User: The target is a secretion system C-terminal sorting domain-containing protein from Aequorivita, and the binder is an antibody Fv.

Target: MADLAGVNDNALANFSLSPNPASGRVNINTTVAGEKHVVVYDVLGKQVINTTVAGNELNISSLKAGVYMVSVTQNKVSATKKLIVQ

Starting binder: VH: EVQLVESGGGLVQPGGSLRLSCAASGFTSDDDIMNWVRQAPGKGLEWVSYIRAPVGIIYYADSVKGRFTISRDNAKNSLYLQMNSLRAEDTAVYYCARDEPLEIGGVDFFLYQYWGQGTLVTVSS VL: DIVMTQSPLSLPVTPGEPASISCRSSQSYVYSDGKSLVDWYLQKPGQSPQLLIYLASNRASGVPDRFSGSGSGTDFTLKISRVEAEDVGVYYCMQKSNEDTFGQGTRLEIK

Where is the site?

Expert: It spans the target's N75–K76 loop and nearby strand residues, including H37, V39 and V77. Binder residues carry H: (heavy) or L: (light), target residues have no prefix, and numbering is sequential along each chain. All structures and binding effects here are computed, not measured.

User: Does H:N35→Q/H:I57→S/H:G106→I make a worse binder?

Expert: Yes, it is predicted to bind far worse. Originally H:N35 hydrogen-bonds to K76, H:I57 rests against H37 and T73, and H:G106 grazes S78–T80. The variant has no reliable pose, so the cause is unclear.

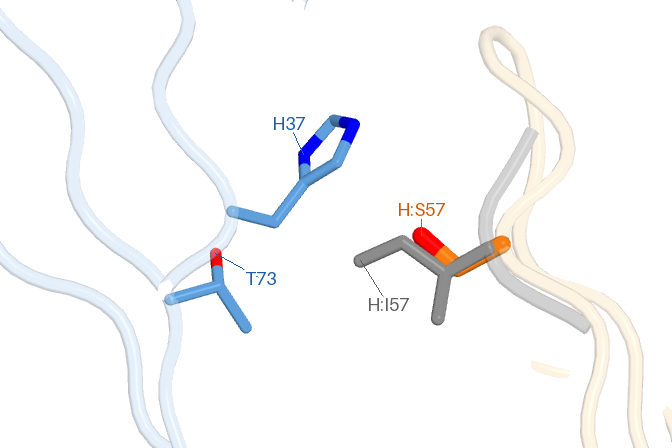
H:I57→S overlaid near H37 and T73, with the old side chain gray, the new orange and target residues blue. Each close-up shows one of several predicted models, with close polar atoms joined by dashes; the text goes by what most predictions agree on, which may be fewer bonds.

User: Is H:Y50→D/L:Y31→H/L:S97→Y a weaker binder?

Expert: Yes, much weaker in the prediction, with no dependable pose. It replaces the tyrosines lying against K76 and V77 and adds bulk beside N75, any of which could be costly.

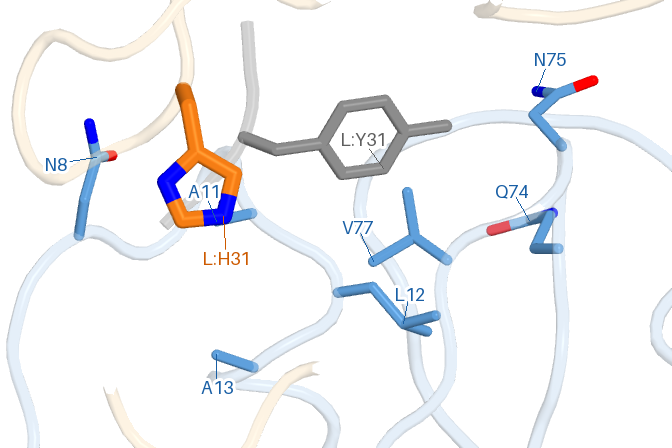
L:Y31→H overlaid near N75 and V77.

User: Does H:V107→I/L:D33→G/L:G34→Y reduce affinity?

Expert: No, predicted affinity seems steady. The pose shifts, and H:I107 meets L12 where valine met A13, perhaps an even hydrophobic trade. Neither light-chain position makes lasting contact.

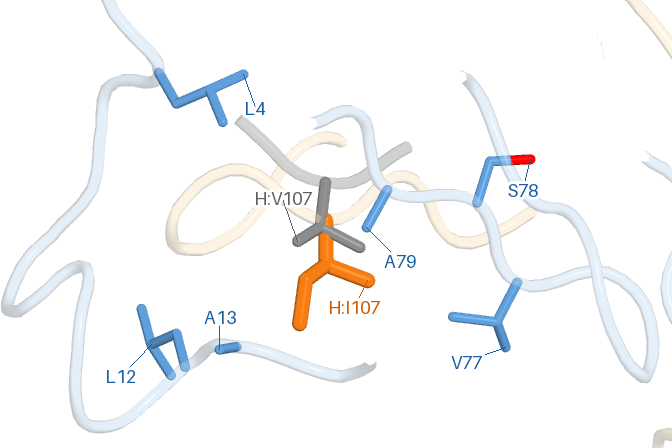
H:V107→I near L12 and A13.

User: Is H:G105→Y bad news for binding?

Expert: Neither good nor bad, as modelled. Tyrosine reaches L4, which glycine did not, but without evident benefit.

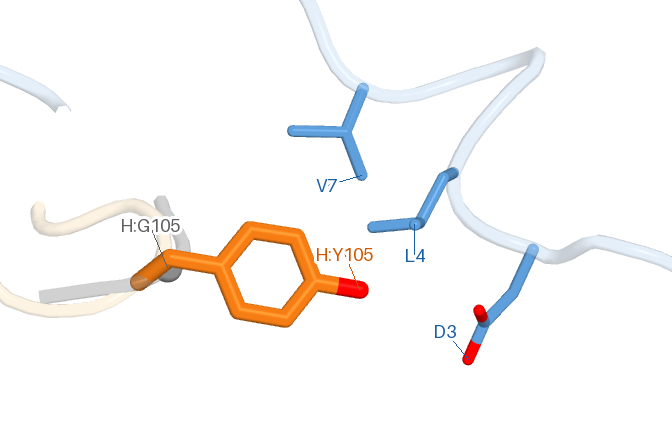
H:G105→Y near D3, L4 and V7.

User: Does H:I57→L hold the target more firmly?

Expert: Yes, the predicted hold is firmer, making this the current lead. In CDR-H2, leucine keeps H37 but leaves T73, and H:R52 loses its hydrogen bond to S78. Its branching may suit the histidine ring better, though the contacts don't explain the gain.

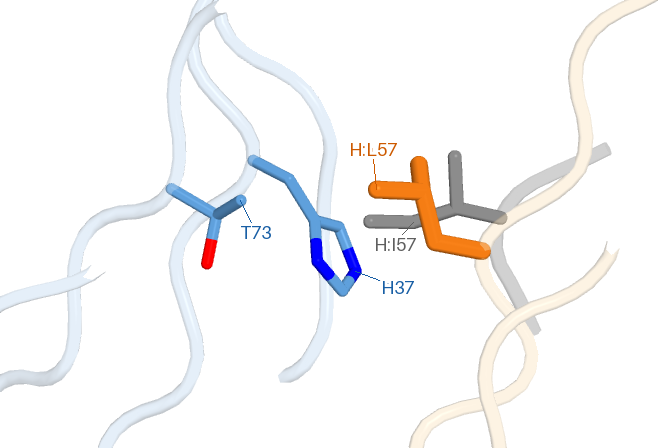
H:I57→L beside H37 and T73.

User: What would you anticipate from H:D99→E/H:G105→Y?

Expert: A predicted improvement, and both are carried forward. In CDR-H3, the longer glutamate keeps the salt bridge to K76 and now also lies against it, while H:Y105 has no stable contact. Since the tyrosine was neutral earlier, glutamate is the likelier contributor, though it is never tested alone.

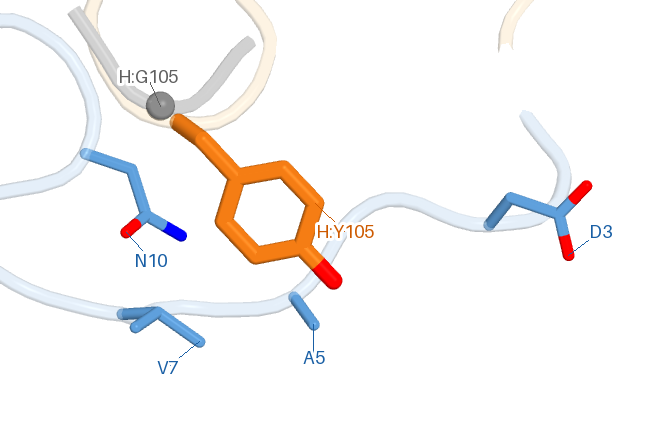
H:G105→Y near D3, A5, V7 and N10.

User: Is H:V55→I/H:Q113→A/L:S36→N worse than the current lead?

Expert: No, it is predicted to bind about the same. H:I55 keeps valine's V39 contact and backbone hydrogen bond to N50 but loses H37. The other positions stay off the target.

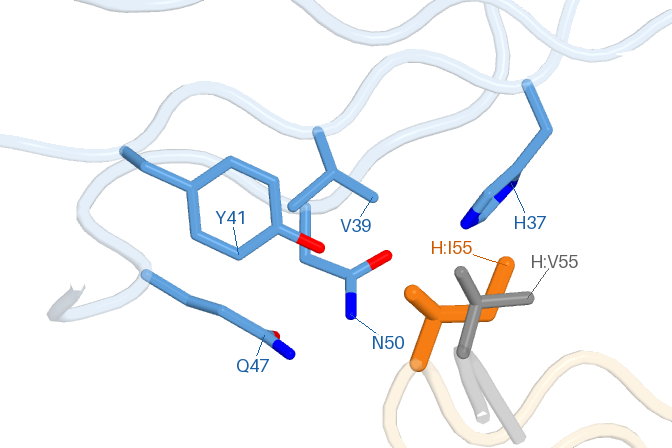
H:V55→I among H37, V39 and N50.

User: Does H:P54→S/H:Q113→A weaken binding?

Expert: Not weaker, just equivalent in the model. Unlike proline, H:S54 forms a backbone hydrogen bond to Q47, perhaps offset by lost bonds from H:N35 to K76 and L:N98 to the N75 backbone. H:A113 makes no contact.

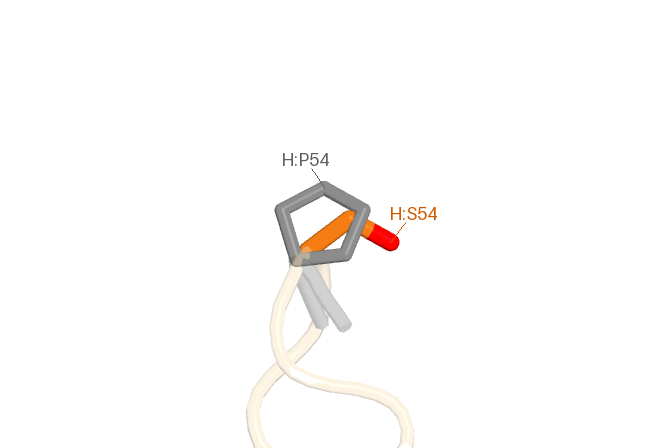
H:P54→S, with no target residue close enough to draw.

User: Does H:R52→S/H:V107→H/L:S97→N lower affinity?

Expert: Yes, computed affinity drops sharply, and the pose is uncertain. In the lead, H:R52 hydrogen-bonds to T73, H:V107 skims V77–A79 and L:S97 sits against N75. Lost reach or added bulk could each be responsible.

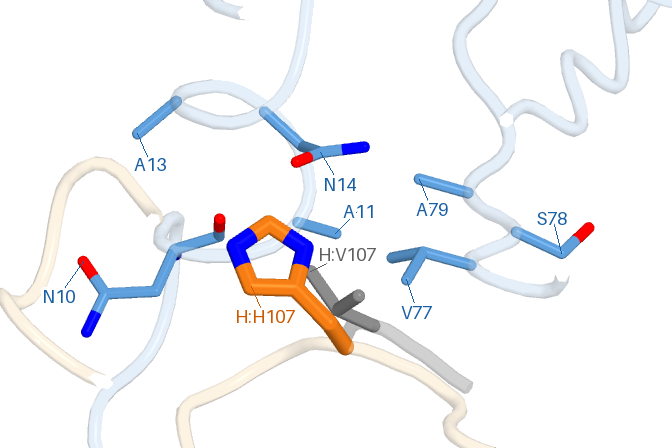
H:V107→H overlaid near V77, S78 and A79.

User: Is H:Y50→F/H:L57→W/H:Y59→P bad news?

Expert: Yes, predicted binding declines. H:F50 stays on K76, and H:W57 adds a hydrogen bond to H37 and contact with T73, but proline abandons tyrosine's bond to E35. The pose shifts and H:V55 leaves H37 and V39, losses that apparently outweigh the new contacts.

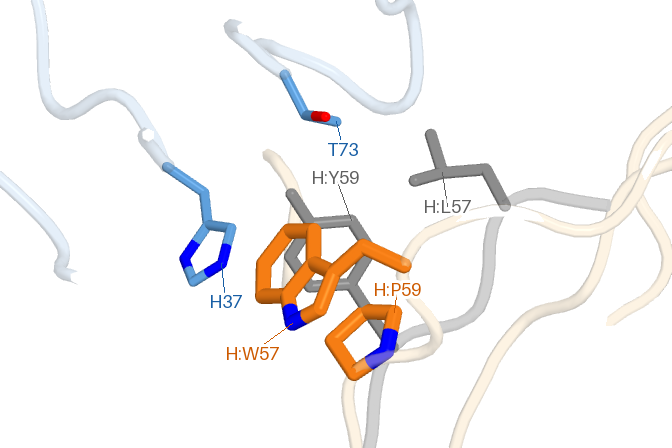
H:L57→W/H:Y59→P, shown with H37 and T73.

User: Does H:I33→A/H:Y105→L/L:Y31→F grip more firmly?

Expert: No, less firmly by prediction. Alanine loses isoleucine's contact with K76, while H:L105 finds L12. L:F31 retains V77 but loses V32 and, lacking a hydroxyl, the bond to the Q74 backbone. In the shifted pose H:N35 also releases K76, so thinner support for that lysine may contribute.

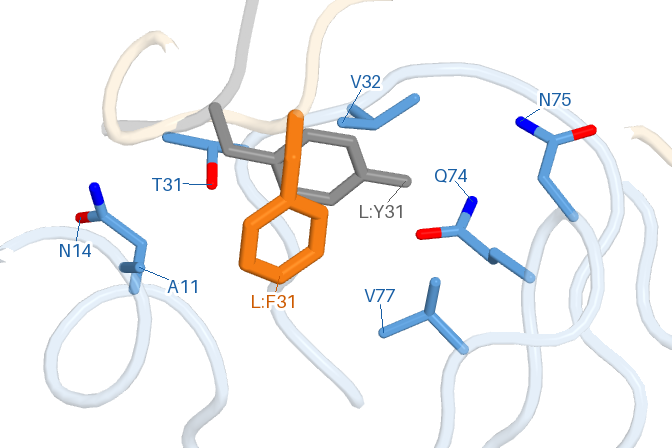
L:Y31→F near V32, Q74 and V77.

User: What do you expect from H:V107→H/L:Y29→L/L:V30→F?

Expert: A large predicted decline, without a trustworthy pose. L:Y29 had rested on N75, and L:V30 had brushed V32. Both variants with H:H107 fare badly, hinting that histidine fits poorly near V77–A79, but neither isolates it.

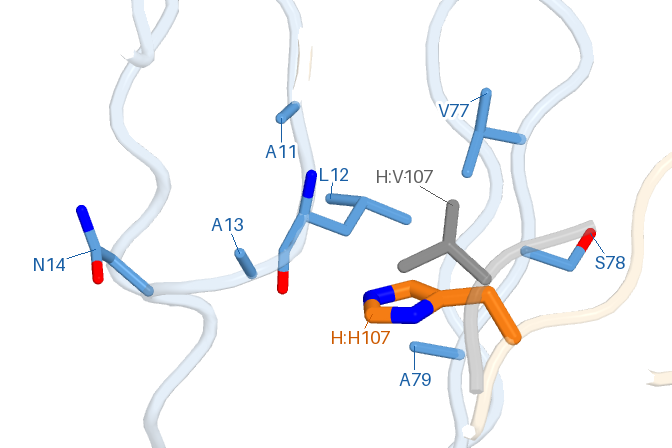
H:V107→H near A13, V77 and S78.

User: Does L:Y29→L/L:N58→L bind worse than the current lead?

Expert: Yes, worse in the model. L:L29 loses tyrosine's contact with N75, and nearby L:Y31 loses V32 and Q74. L:58 is off the target either way, so the missing ring, perhaps a brace for CDR-L1, is the likelier cause.

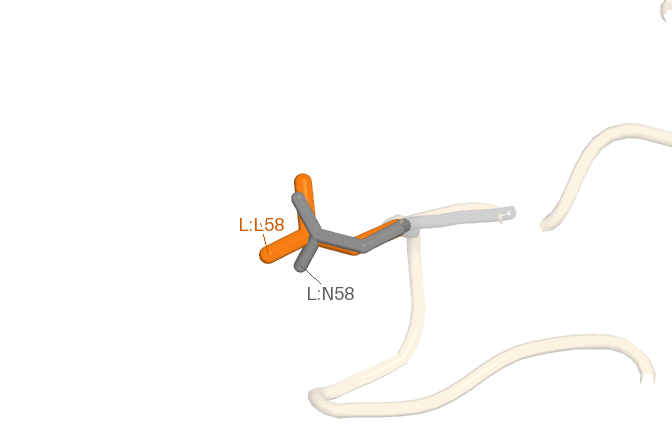
L:N58→L, with no target residue close enough to draw.

User: Does L:L37→W make a weaker binder?

Expert: Yes, far weaker, as computed. Tryptophan keeps leucine's V77 contact and adds N10, but H:N35 loses its bond to K76, H:E99 no longer lies against that lysine, and L:S97 leaves N75. The large ring probably pushes the target loop out of its seat.

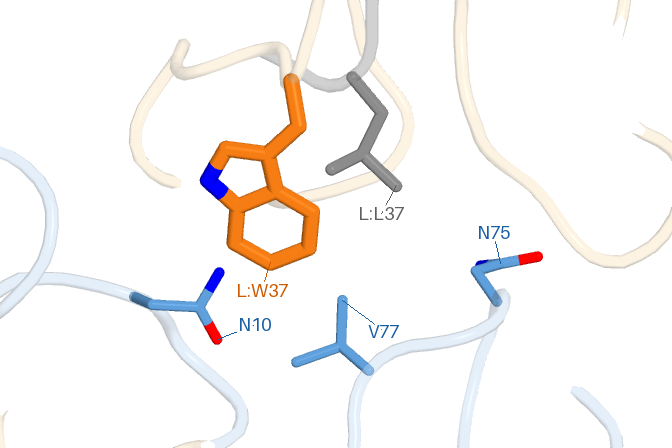
L:L37→W beside N10, N75 and V77.

User: Does L:Y31→W/L:S97→Y reduce affinity?

Expert: Yes, predicted affinity falls steeply, and no credible pose emerges. L:Y31 had engaged V32, Q74 and V77, and L:S97 had touched N75. Enlarging both may crowd that loop.

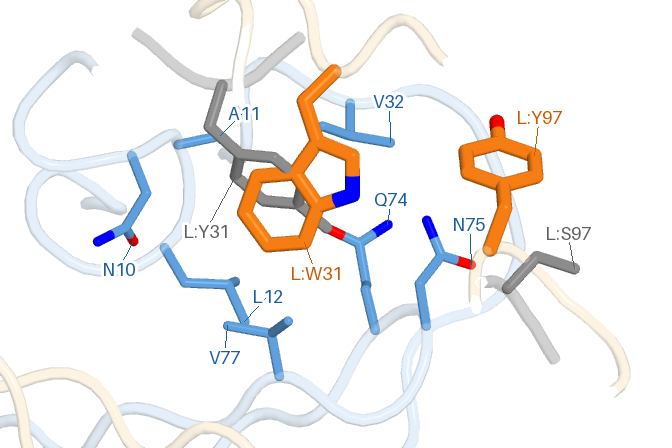
L:Y31→W/L:S97→Y around V32, N75 and V77.

User: Is H:P54→S/H:V55→I/L:S36→N bad news?

Expert: No, the prediction is good news, and this becomes the current lead. H:S54 gains the backbone bond to Q47, and H:I55 adds one to H37 while keeping valine's contacts. L:N36 stays off the target, L:Y31 gains N75, and H:R52 loses T73. These substitutions were neutral when split between variants carrying H:A113, so they may cooperate, with proline's removal letting CDR-H2 settle against the target.

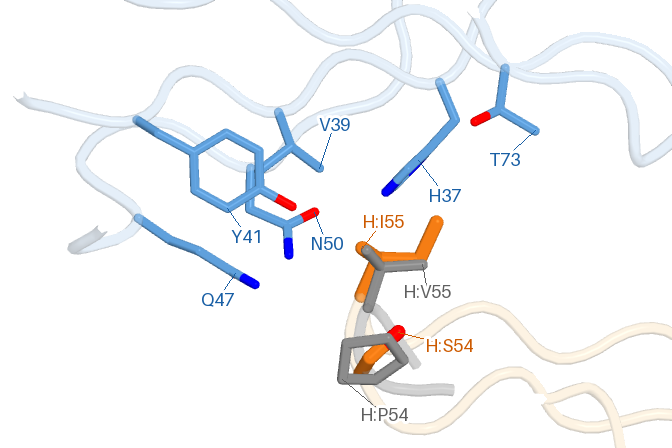
H:P54→S/H:V55→I near H37, V39, Q47 and N50.

User: Does H:Y50→F/L:D100→S bind more firmly?

Expert: No, the modelled hold is looser. H:F50 still rests on K76, but serine gives up aspartate's salt bridge to it. The pose shifts and L:Y31 leaves N75. Lost charge is a plausible cause, although both variants with H:F50 decline.

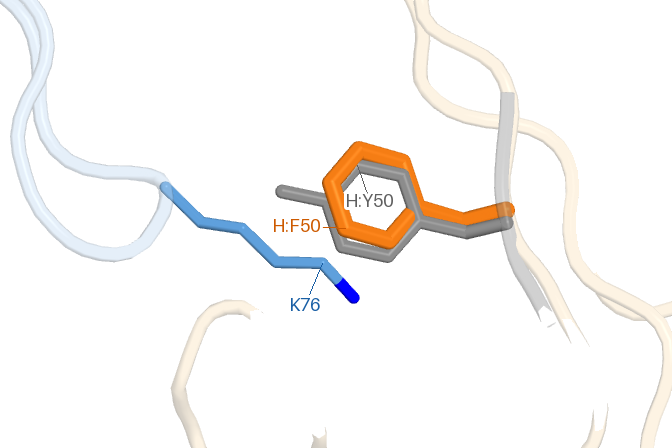
H:Y50→F beside K76.

User: Which design is best overall?

Expert: The one carrying H:P54→S/H:V55→I/H:I57→L/H:D99→E/H:G105→Y/L:S36→N, with a confident modelled interface and far better predicted binding than the start.

Final sequence: VH: EVQLVESGGGLVQPGGSLRLSCAASGFTSDDDIMNWVRQAPGKGLEWVSYIRASIGLIYYADSVKGRFTISRDNAKNSLYLQMNSLRAEDTAVYYCAREEPLEIYGVDFFLYQYWGQGTLVTVSS VL: DIVMTQSPLSLPVTPGEPASISCRSSQSYVYSDGKNLVDWYLQKPGQSPQLLIYLASNRASGVPDRFSGSGSGTDFTLKISRVEAEDVGVYYCMQKSNEDTFGQGTRLEIK

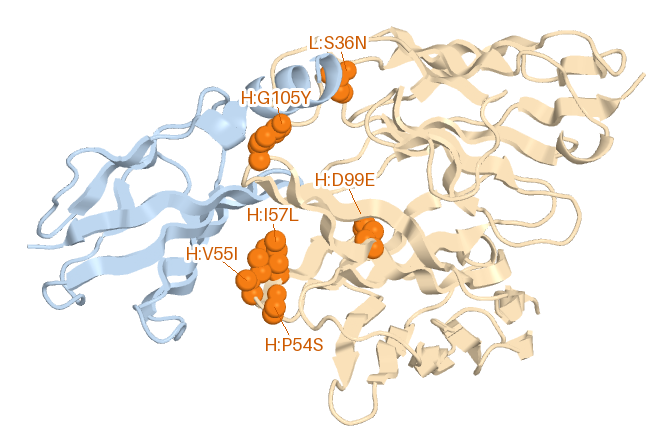
The final complex, with the target pale blue, the binder pale orange and changed side chains as orange spheres.

User: What does this target want from a binder?

Expert: The predictions favor enclosing K76 with acids at H:E99 and L:D100, a hydrogen-bonding amide at H:N35, and the hydrophobic surfaces of H:I33 and H:Y50. Around N75 and V77, they favor tyrosines at L:29 and L:31, a small L:S97 and a moderate-sized L:L37, with H:F109 covering V77 and L:N98 bonding to N75.

Along H37 and V39, they favor aliphatic H:I55 and H:L57, together with H:S54 and backbone hydrogen bonds to H37, Q47 and N50. H:Y59 bonds to E35, and H:R52 and the H:D108 backbone bond to S78.

They disfavor tryptophan at L:37 most clearly. Combined substitutions also suggest avoiding bulk at L:97, histidine at H:107 and anything that strips contacts from K76. Extra contact alone, as with H:Y105 on L4, need not improve predicted binding.